The starting design is a nanobody that lies across helices and an adjoining loop of its target, the His-Xaa-Ser system protein HxsD from Vibrio. Nothing here is measured: all structures and effects on binding are computed.

Target sequence: MCICNEEVEFDSRIFSKEAVLKACYDAALLATYEVRMTDGQIIVTFSPKSRDIASSDICDQIKTSVIDYQLREKIFEQTHNLKETLVKAALNEAGIK

Starting nanobody: QVQLQESGGGVVGPGGSLRLACAFSGRTFDIINVAWFRQTPGEERDFVAAIFMRTGKASYGDFVEGRFTITRDNAKNTVNLQMNFLKPEDTADYYCAAALRPYSSSDNVYWGQGTQVTVSS

In silico complex, binder last:
Amino acid sequence: MCICNEEVEFDSRIFSKEAVLKACYDAALLATYEVRMTDGQIIVTFSPKSRDIASSDICDQIKTSVIDYQLREKIFEQTHNLKETLVKAALNEAGIK
Amino acid sequence: QVQLQESGGGVVGPGGSLRLACAFSGRTFDIINVAWFRQTPGEERDFVAAIFMRTGKASYGDFVEGRFTITRDNAKNTVNLQMNFLKPEDTADYYCAAALRPYSSSDNVYWGQGTQVTVSS
Repeated sequence: MCICNEEVEFDSRIFSKEAVLKACYDAALLATYEVRMTDGQIIVTFSPKSRDIASSDICDQIKTSVIDYQLREKIFEQTHNLKETLVKAALNEAGIK
Repeated sequence: QVQLQESGGGVVGPGGSLRLACAFSGRTFDIINVAWFRQTPGEERDFVAAIFMRTGKASYGDFVEGRFTITRDNAKNTVNLQMNFLKPEDTADYYCAAALRPYSSSDNVYWGQGTQVTVSS
């Protein structure tokens, strides 16, 4: 089936390329995709694998998934940073003197 | 990884009904899309129906014409395809497939073995 391409953009200052790629993998059963970077934007071009799969449903899933993956990354970073801070504090307590 | 098992295929007369089921085991929480495809010998697989597991939204192939309904049962880890008003041209092998969240660059789409549907003339 021949399907028209759709495009969605993400600000690379807000969203990581990894979050966008994971969201694209979520849609891999139902769509083909390409990801490229240009001028501070992450651009996803996708085509549904069948004309009967609504492009808007795929787009909505990608956008929602990008937000979910970005939040997971932020939570991971916050947890990791806290862990590092606590380790550094413990080492300072042990190593001062 | 996830394992998929189809069931519910069989032989019916024109106008009859069948209910296909796709049962999942393994990493079922990570399943994000489930779809049914069908294939006749020597042909490419045709899209039948899909469900977005996060939202419950469904999509159907044009040939379905309102005759099939895809539903999910999260408690039973199944996705079902209710097929009504079956026609001889619906005769095919029916396959379910699931897409999982990728954790690496490995395959994230899993297929069942298929179940035969035959609509006798």

Numbering runs sequentially along each chain, not by an antibody scheme. The binder's Ala35, Phe37, Ala97, Ala99 and Val109 surround target Leu29, while its Asn33, Ala50 and Phe52 meet target Leu30. Binder Arg54 and Lys57 form salt bridges with target Asp68 and Asp57, respectively, and Pro102 in CDR3 rests on target Tyr25.

Every swap is in the binder, and each mutant is compared with its parent, the best design so far.

## Mutant 1

Quick sanity check on I32N/N33F/R54S: gain, loss, or wash?

Prediction: Loss. The swaps remove Asn33's hydrogen-bonding group, which meets target Gln61, and Arg54's charge, which pairs with target Asp68. The mutant has no reliable pose, so the cause is uncertain.

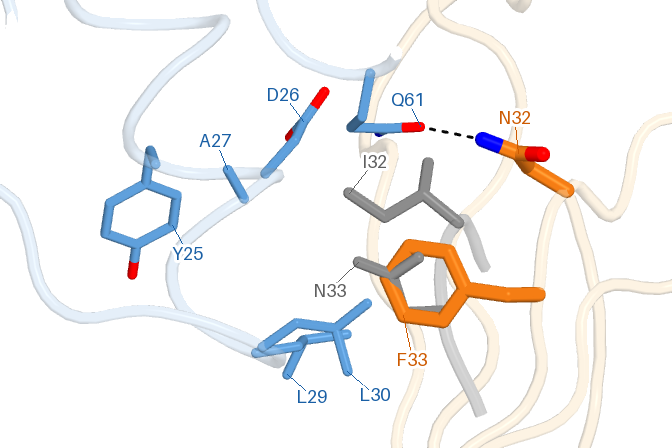
N33F and I32N near target Asp26, Leu30 and Gln61, with old side chains gray, new ones orange and target residues blue. Each close-up shows one of several predicted models, with close polar atoms joined by dashes; the text goes by what most predictions agree on, which may be fewer bonds.

## Mutant 2

Should I prioritize F29D/A99L/R101A when choosing which binders to make?

Prediction: No, expected binding falls. In the parent, Ala99 touches target Leu29, Arg101 touches target Tyr69, and Phe29 makes no lasting contact. Leucine may crowd the first site, but the mutant cannot be placed with confidence.

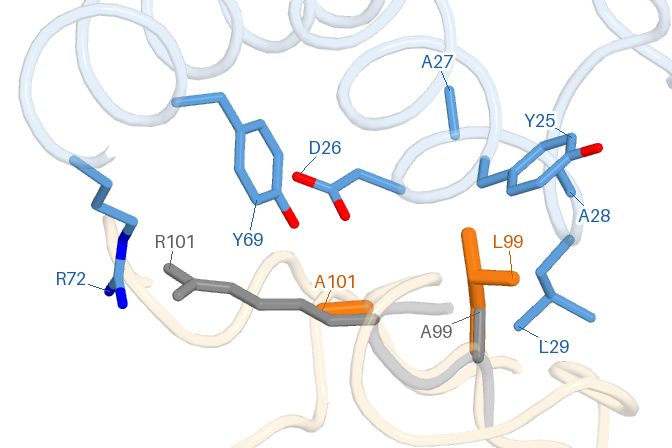
A99L and R101A overlaid on the parent's pose, near target Leu29 and Tyr69.

## Mutant 3

Is P102F harmful or helpful to the complex with the target?

Prediction: Very helpful, and this becomes the parent. Phe102 keeps proline's contact with target Tyr25, reaches target Lys22 and adds backbone hydrogen bonds to target Asp26 and Tyr69. A larger ring and a freer backbone probably both help. Binder Arg101 also leaves target Tyr69 and the like-charged Arg72.

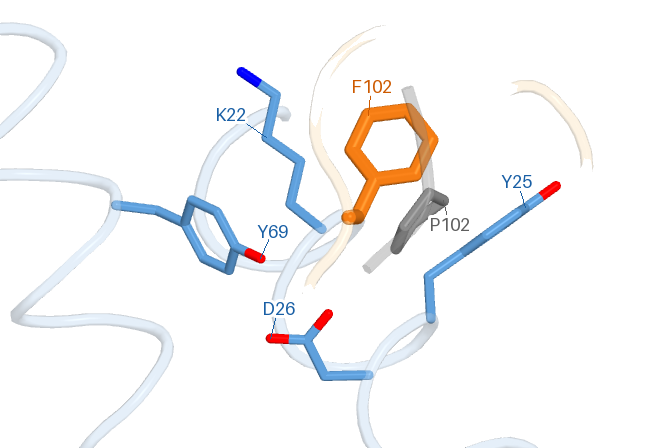
P102F among target Lys22, Tyr25, Asp26 and Tyr69.

## Mutant 4

Is A99Y/R101S/Y103S a gain, a loss, or a wash?

Prediction: A large loss. No dependable pose emerges. Tyrosine may be too bulky where Ala99 meets target Leu29, and Y103S removes a ring that lies against target Arg72.

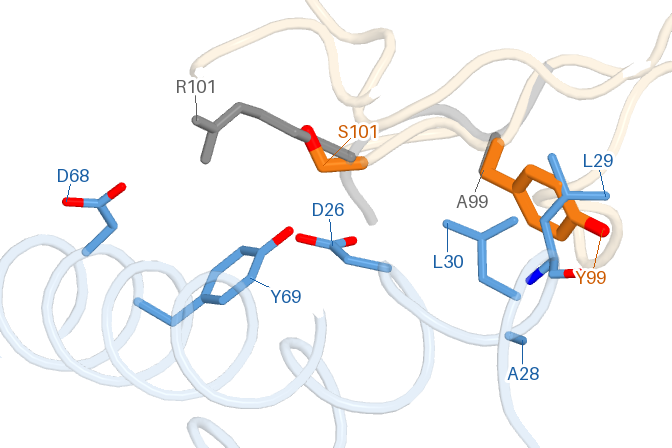
A99Y and R101S overlaid on the parent's pose, near target Asp26, Leu29 and Tyr69.

## Mutant 5

Should I prioritize R101Y?

Prediction: No, modelled binding drops. Like arginine, tyrosine only grazes target Asp26 and Tyr69, so the ring seems to find no useful surface. Elsewhere, binder Asp62 loses its salt bridge with target Arg51.

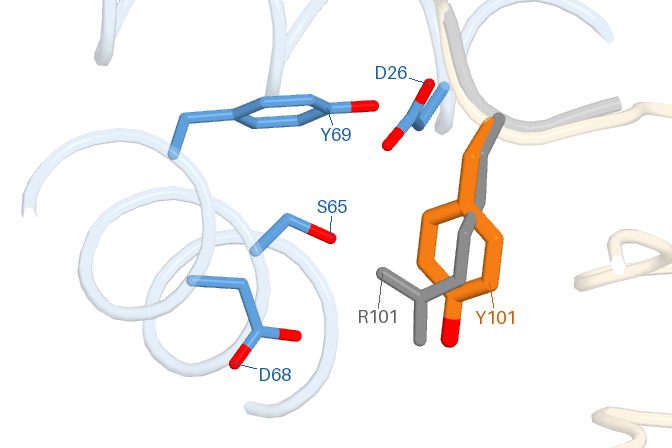
R101Y beside target Asp26, Ser65, Asp68 and Tyr69.

## Mutant 6

Does I32L harm or help the complex?

Prediction: It harms it. Ile32 touches target Asp26 and Gln61, whereas leucine keeps only the former, and binder Arg101 returns toward target Tyr69 and Arg72. The two side chains are isomers, so branching may be what matters.

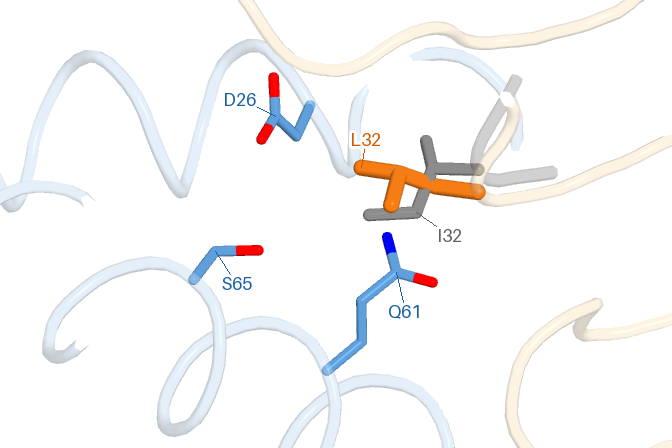
I32L beside target Asp26, Gln61 and Ser65.

## Mutant 7

Quick check on N33S/F52I/L100V: gain, loss, or wash?

Prediction: A heavy loss. The parent's Asn33 and Phe52 both engage target Leu30 and Gln61, while its Leu100 just brushes target Asp26. Smaller side chains may leave that patch poorly covered, though the mutant's placement is unresolved.

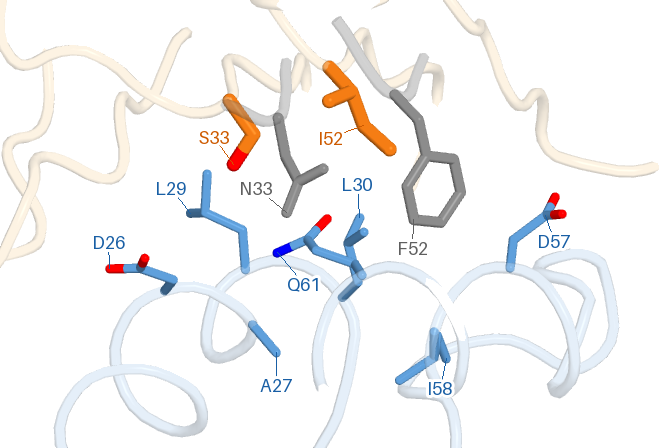
F52I and N33S near target Leu30, Asp57 and Gln61.

## Mutant 8

Does F52Y/S59H/V109I deserve priority among binders to make?

Prediction: Yes, computed binding rises sharply, and these swaps join P102F in the parent. Ser59 touches target Ile53; histidine also reaches target Asp57 and hydrogen-bonds to the backbone of target Asp52. The longer Ile109 settles against target Leu29, which valine only skims in the outgoing parent. Tyr52 narrows phenylalanine's broad contact to target Gln61, and binder Asn33 gains a hydrogen bond to the backbone of target Asp26. This mutant alone cannot divide the credit.

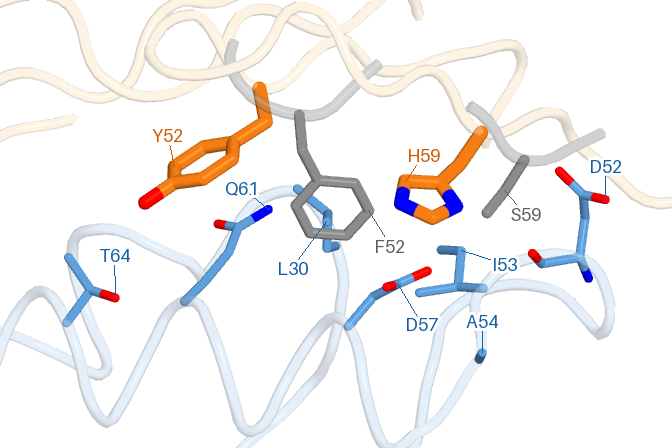
F52Y and S59H near target Asp52, Ile53, Asp57 and Gln61.

## Mutant 9

Is N33S/A97F/Y103W harmful or helpful?

Prediction: Very harmful. Serine may be too short for Asn33's bonds to target Asp26 and Gln61, and phenylalanine too large for Ala97's place beside target Leu29. There is no trustworthy pose to check either idea.

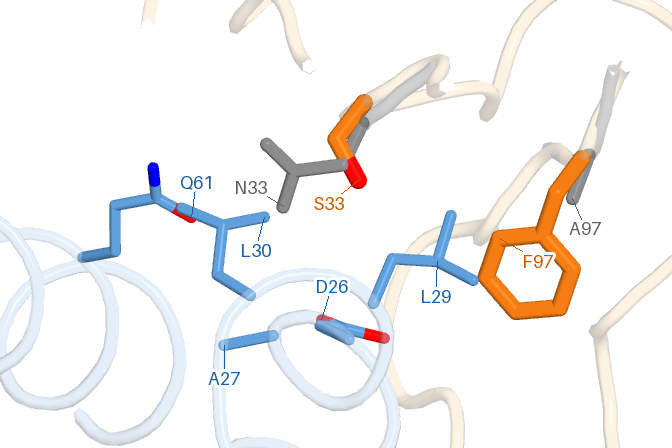
N33S and A97F overlaid on the parent's pose, near target Asp26, Leu29 and Gln61.

## Mutant 10

Quick sanity check on A99F: gain, loss, or wash?

Prediction: A large loss. Ala99 fits against target Asp26 and Leu29, and with phenylalanine the binder finds no settled position. This single swap suggests there is little room, consistent with the earlier mutants carrying leucine or tyrosine here.

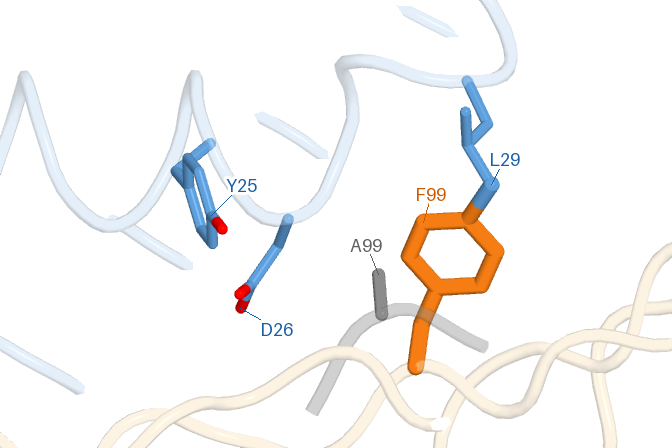
A99F beside target Tyr25, Asp26 and Leu29.

## Mutant 11

Should I put H59S/R101S/F102P high on my list?

Prediction: No, expected binding falls steeply. Ser59 loses histidine's hold on target Asp52, Ile53 and Asp57. Pro102 gives up target Tyr25 and the backbone bond to target Tyr69. Ser101 makes its own hydrogen bond to that Tyr69, apparently too little to offset the reversions.

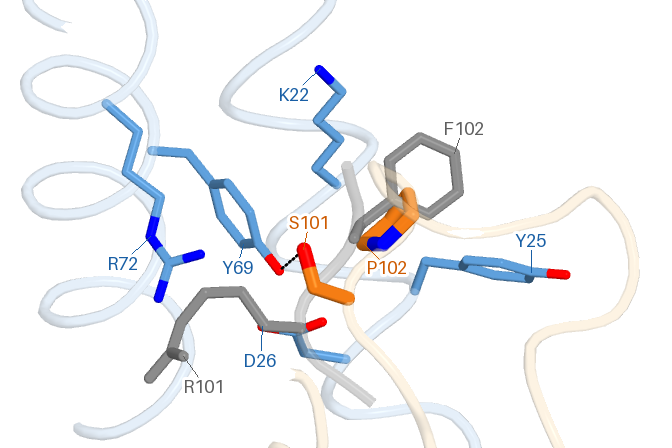
F102P and R101S near target Lys22, Tyr25, Tyr69 and Arg72.

## Mutant 12

Is I109W harmful or helpful to the complex?

Prediction: Strongly harmful. Ile109 sits against target Leu29, and tryptophan's broad ring probably overfills that space, although no clear binding geometry emerges.

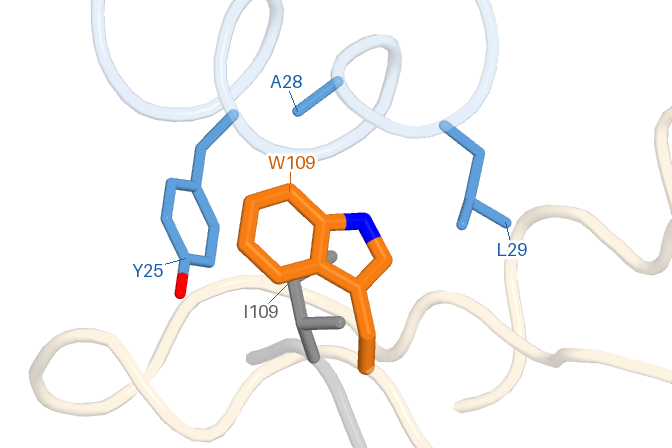
I109W beside target Tyr25, Ala28 and Leu29.

## Mutant 13

I32K/N33L/F102A: gain, loss, or wash?

Prediction: A large loss. Leu33 touches target Leu29 and Leu30 but cannot make asparagine's hydrogen bonds. Ala102 loses the ring's contacts with target Lys22 and Tyr25, and Lys32 hardly reaches target Asp26. New contacts, including binder Trp111 on target Leu29, apparently fail to compensate.

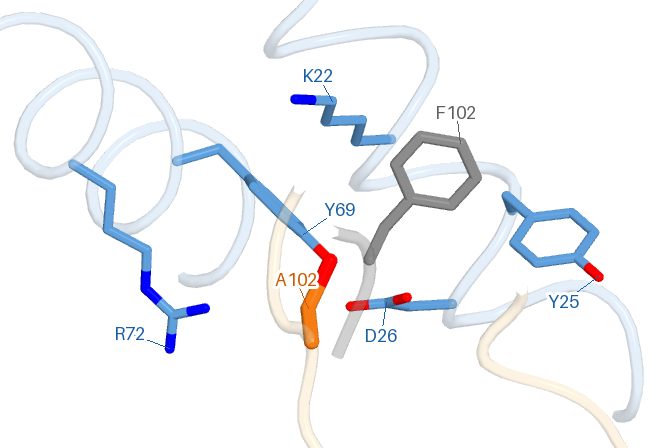
F102A among target Lys22, Tyr25, Tyr69 and Arg72.

## Mutant 14

Should I prioritize making R54Y/R101I/Y103F?

Prediction: No, modelled binding is far weaker. The swaps remove the charge that pairs Arg54 with target Asp68 and replace Arg101 beside target Tyr69 and Arg72. With the pose uncertain, no single swap can take the blame.

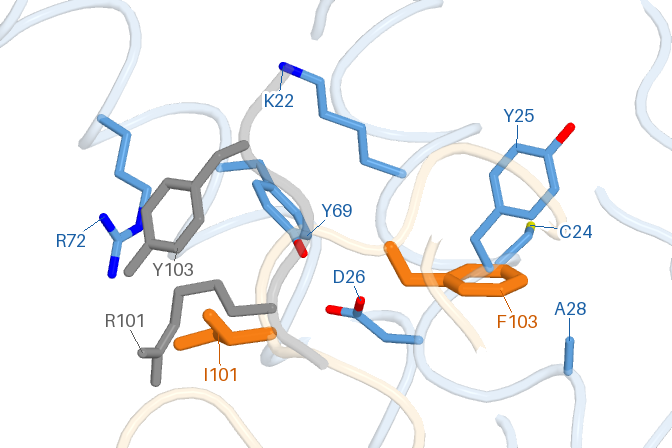
R101I and Y103F overlaid on the parent's pose, near target Lys22, Tyr69 and Arg72.

## Mutant 15

Is V34F/F102Y/Y103D harmful or helpful?

Prediction: Neither; it is roughly neutral, and the parent stays. Tyr102 preserves phenylalanine's contacts with target Lys22, Tyr25 and Tyr69, while binder positions 34 and 103 have little or no target contact before or after. Binder Arg54's salt bridge to target Asp68 disappears without an evident net cost.

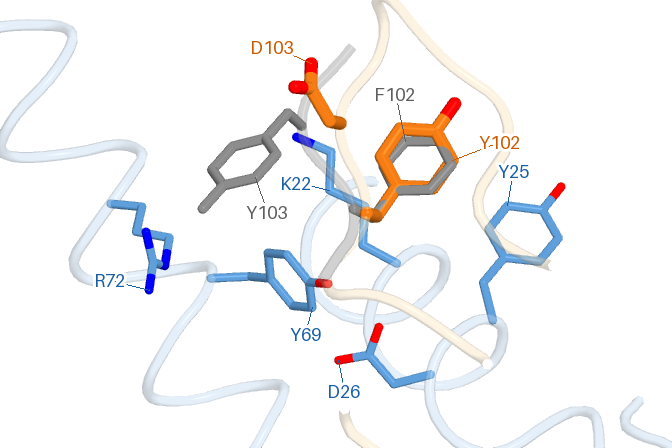
F102Y and Y103D near target Lys22, Tyr25, Tyr69 and Arg72.

## Mutant 16

Quick check on A97S: gain, loss, or wash?

Prediction: A large loss. Serine touches target Leu29 just as alanine does, but burying a hydroxyl against leucine may be costly. Binder Arg54's salt bridge also goes, as it does in the previous, neutral mutant, so contacts alone do not explain the drop.

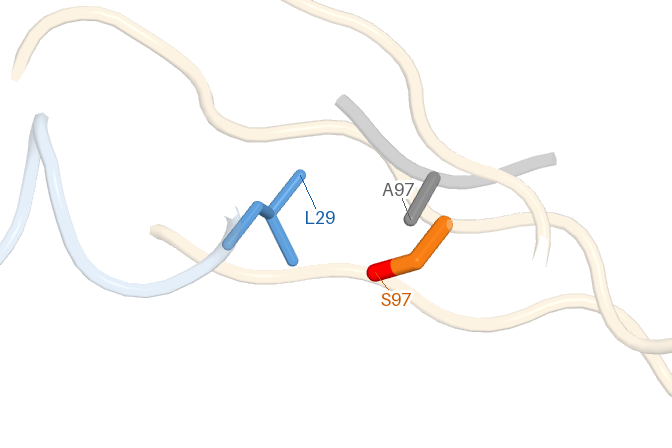
A97S beside target Leu29.

## Mutant 17

Should I prioritize Y52F?

Prediction: No, computed binding falls. Phenylalanine regains target Leu30, Ile53, Asp57 and Ile58, but binder Asn33 loses its bond to target Asp26, and binder Ala35 and Phe37 release target Leu29 and Lys49, respectively. Tyrosine may therefore help by seating the rest of the interface better.

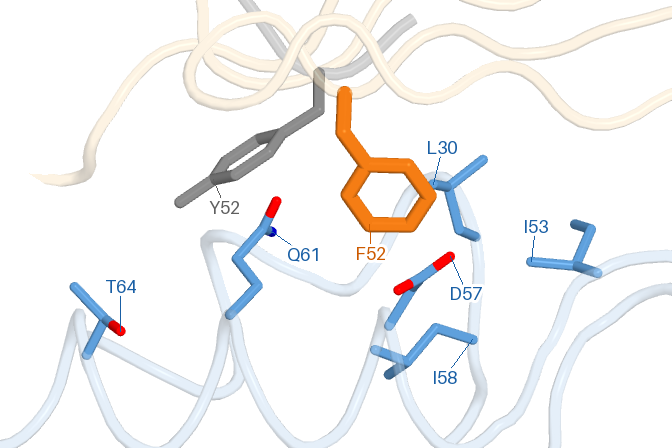
Y52F near target Leu30, Ile53, Asp57 and Gln61.

## What the target wants

The best design overall is mutant 8, carrying F52Y/S59H/P102F/V109I. It is predicted to bind far better than the start, with a confidently modelled interface.

Final nanobody: QVQLQESGGGVVGPGGSLRLACAFSGRTFDIINVAWFRQTPGEERDFVAAIYMRTGKAHYGDFVEGRFTITRDNAKNTVNLQMNFLKPEDTADYYCAAALRFYSSSDNIYWGQGTQVTVSS

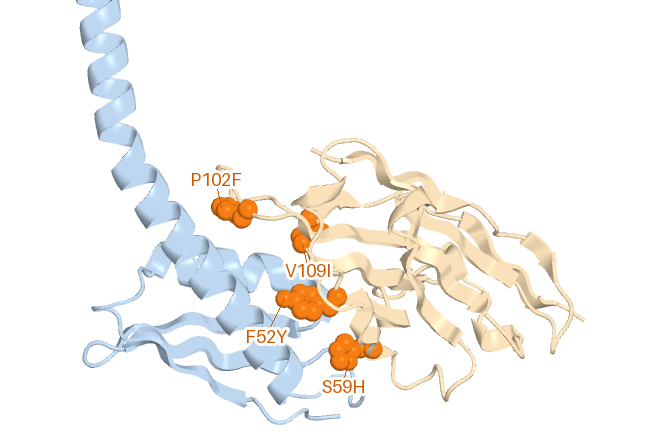
The final complex, with the target pale blue, the binder pale orange and the side chains of F52Y/S59H/P102F/V109I as orange spheres.

The predictions favor a snug, nonpolar cradle for target Leu29, with alanine at binder positions 97 and 99 and a medium aliphatic side chain such as Ile109. They also favor an aromatic ring at binder position 102, against target Lys22, Tyr25 and Tyr69. Single swaps support the binder's Tyr52 over phenylalanine and Ile32 over leucine. Its hydrogen-bonding Asn33 and His59 look worth keeping, though that evidence comes from combined swaps.

The predictions argue against bulk at binder position 99, tryptophan at 109, serine at 97 and loss of the aromatic ring at 102.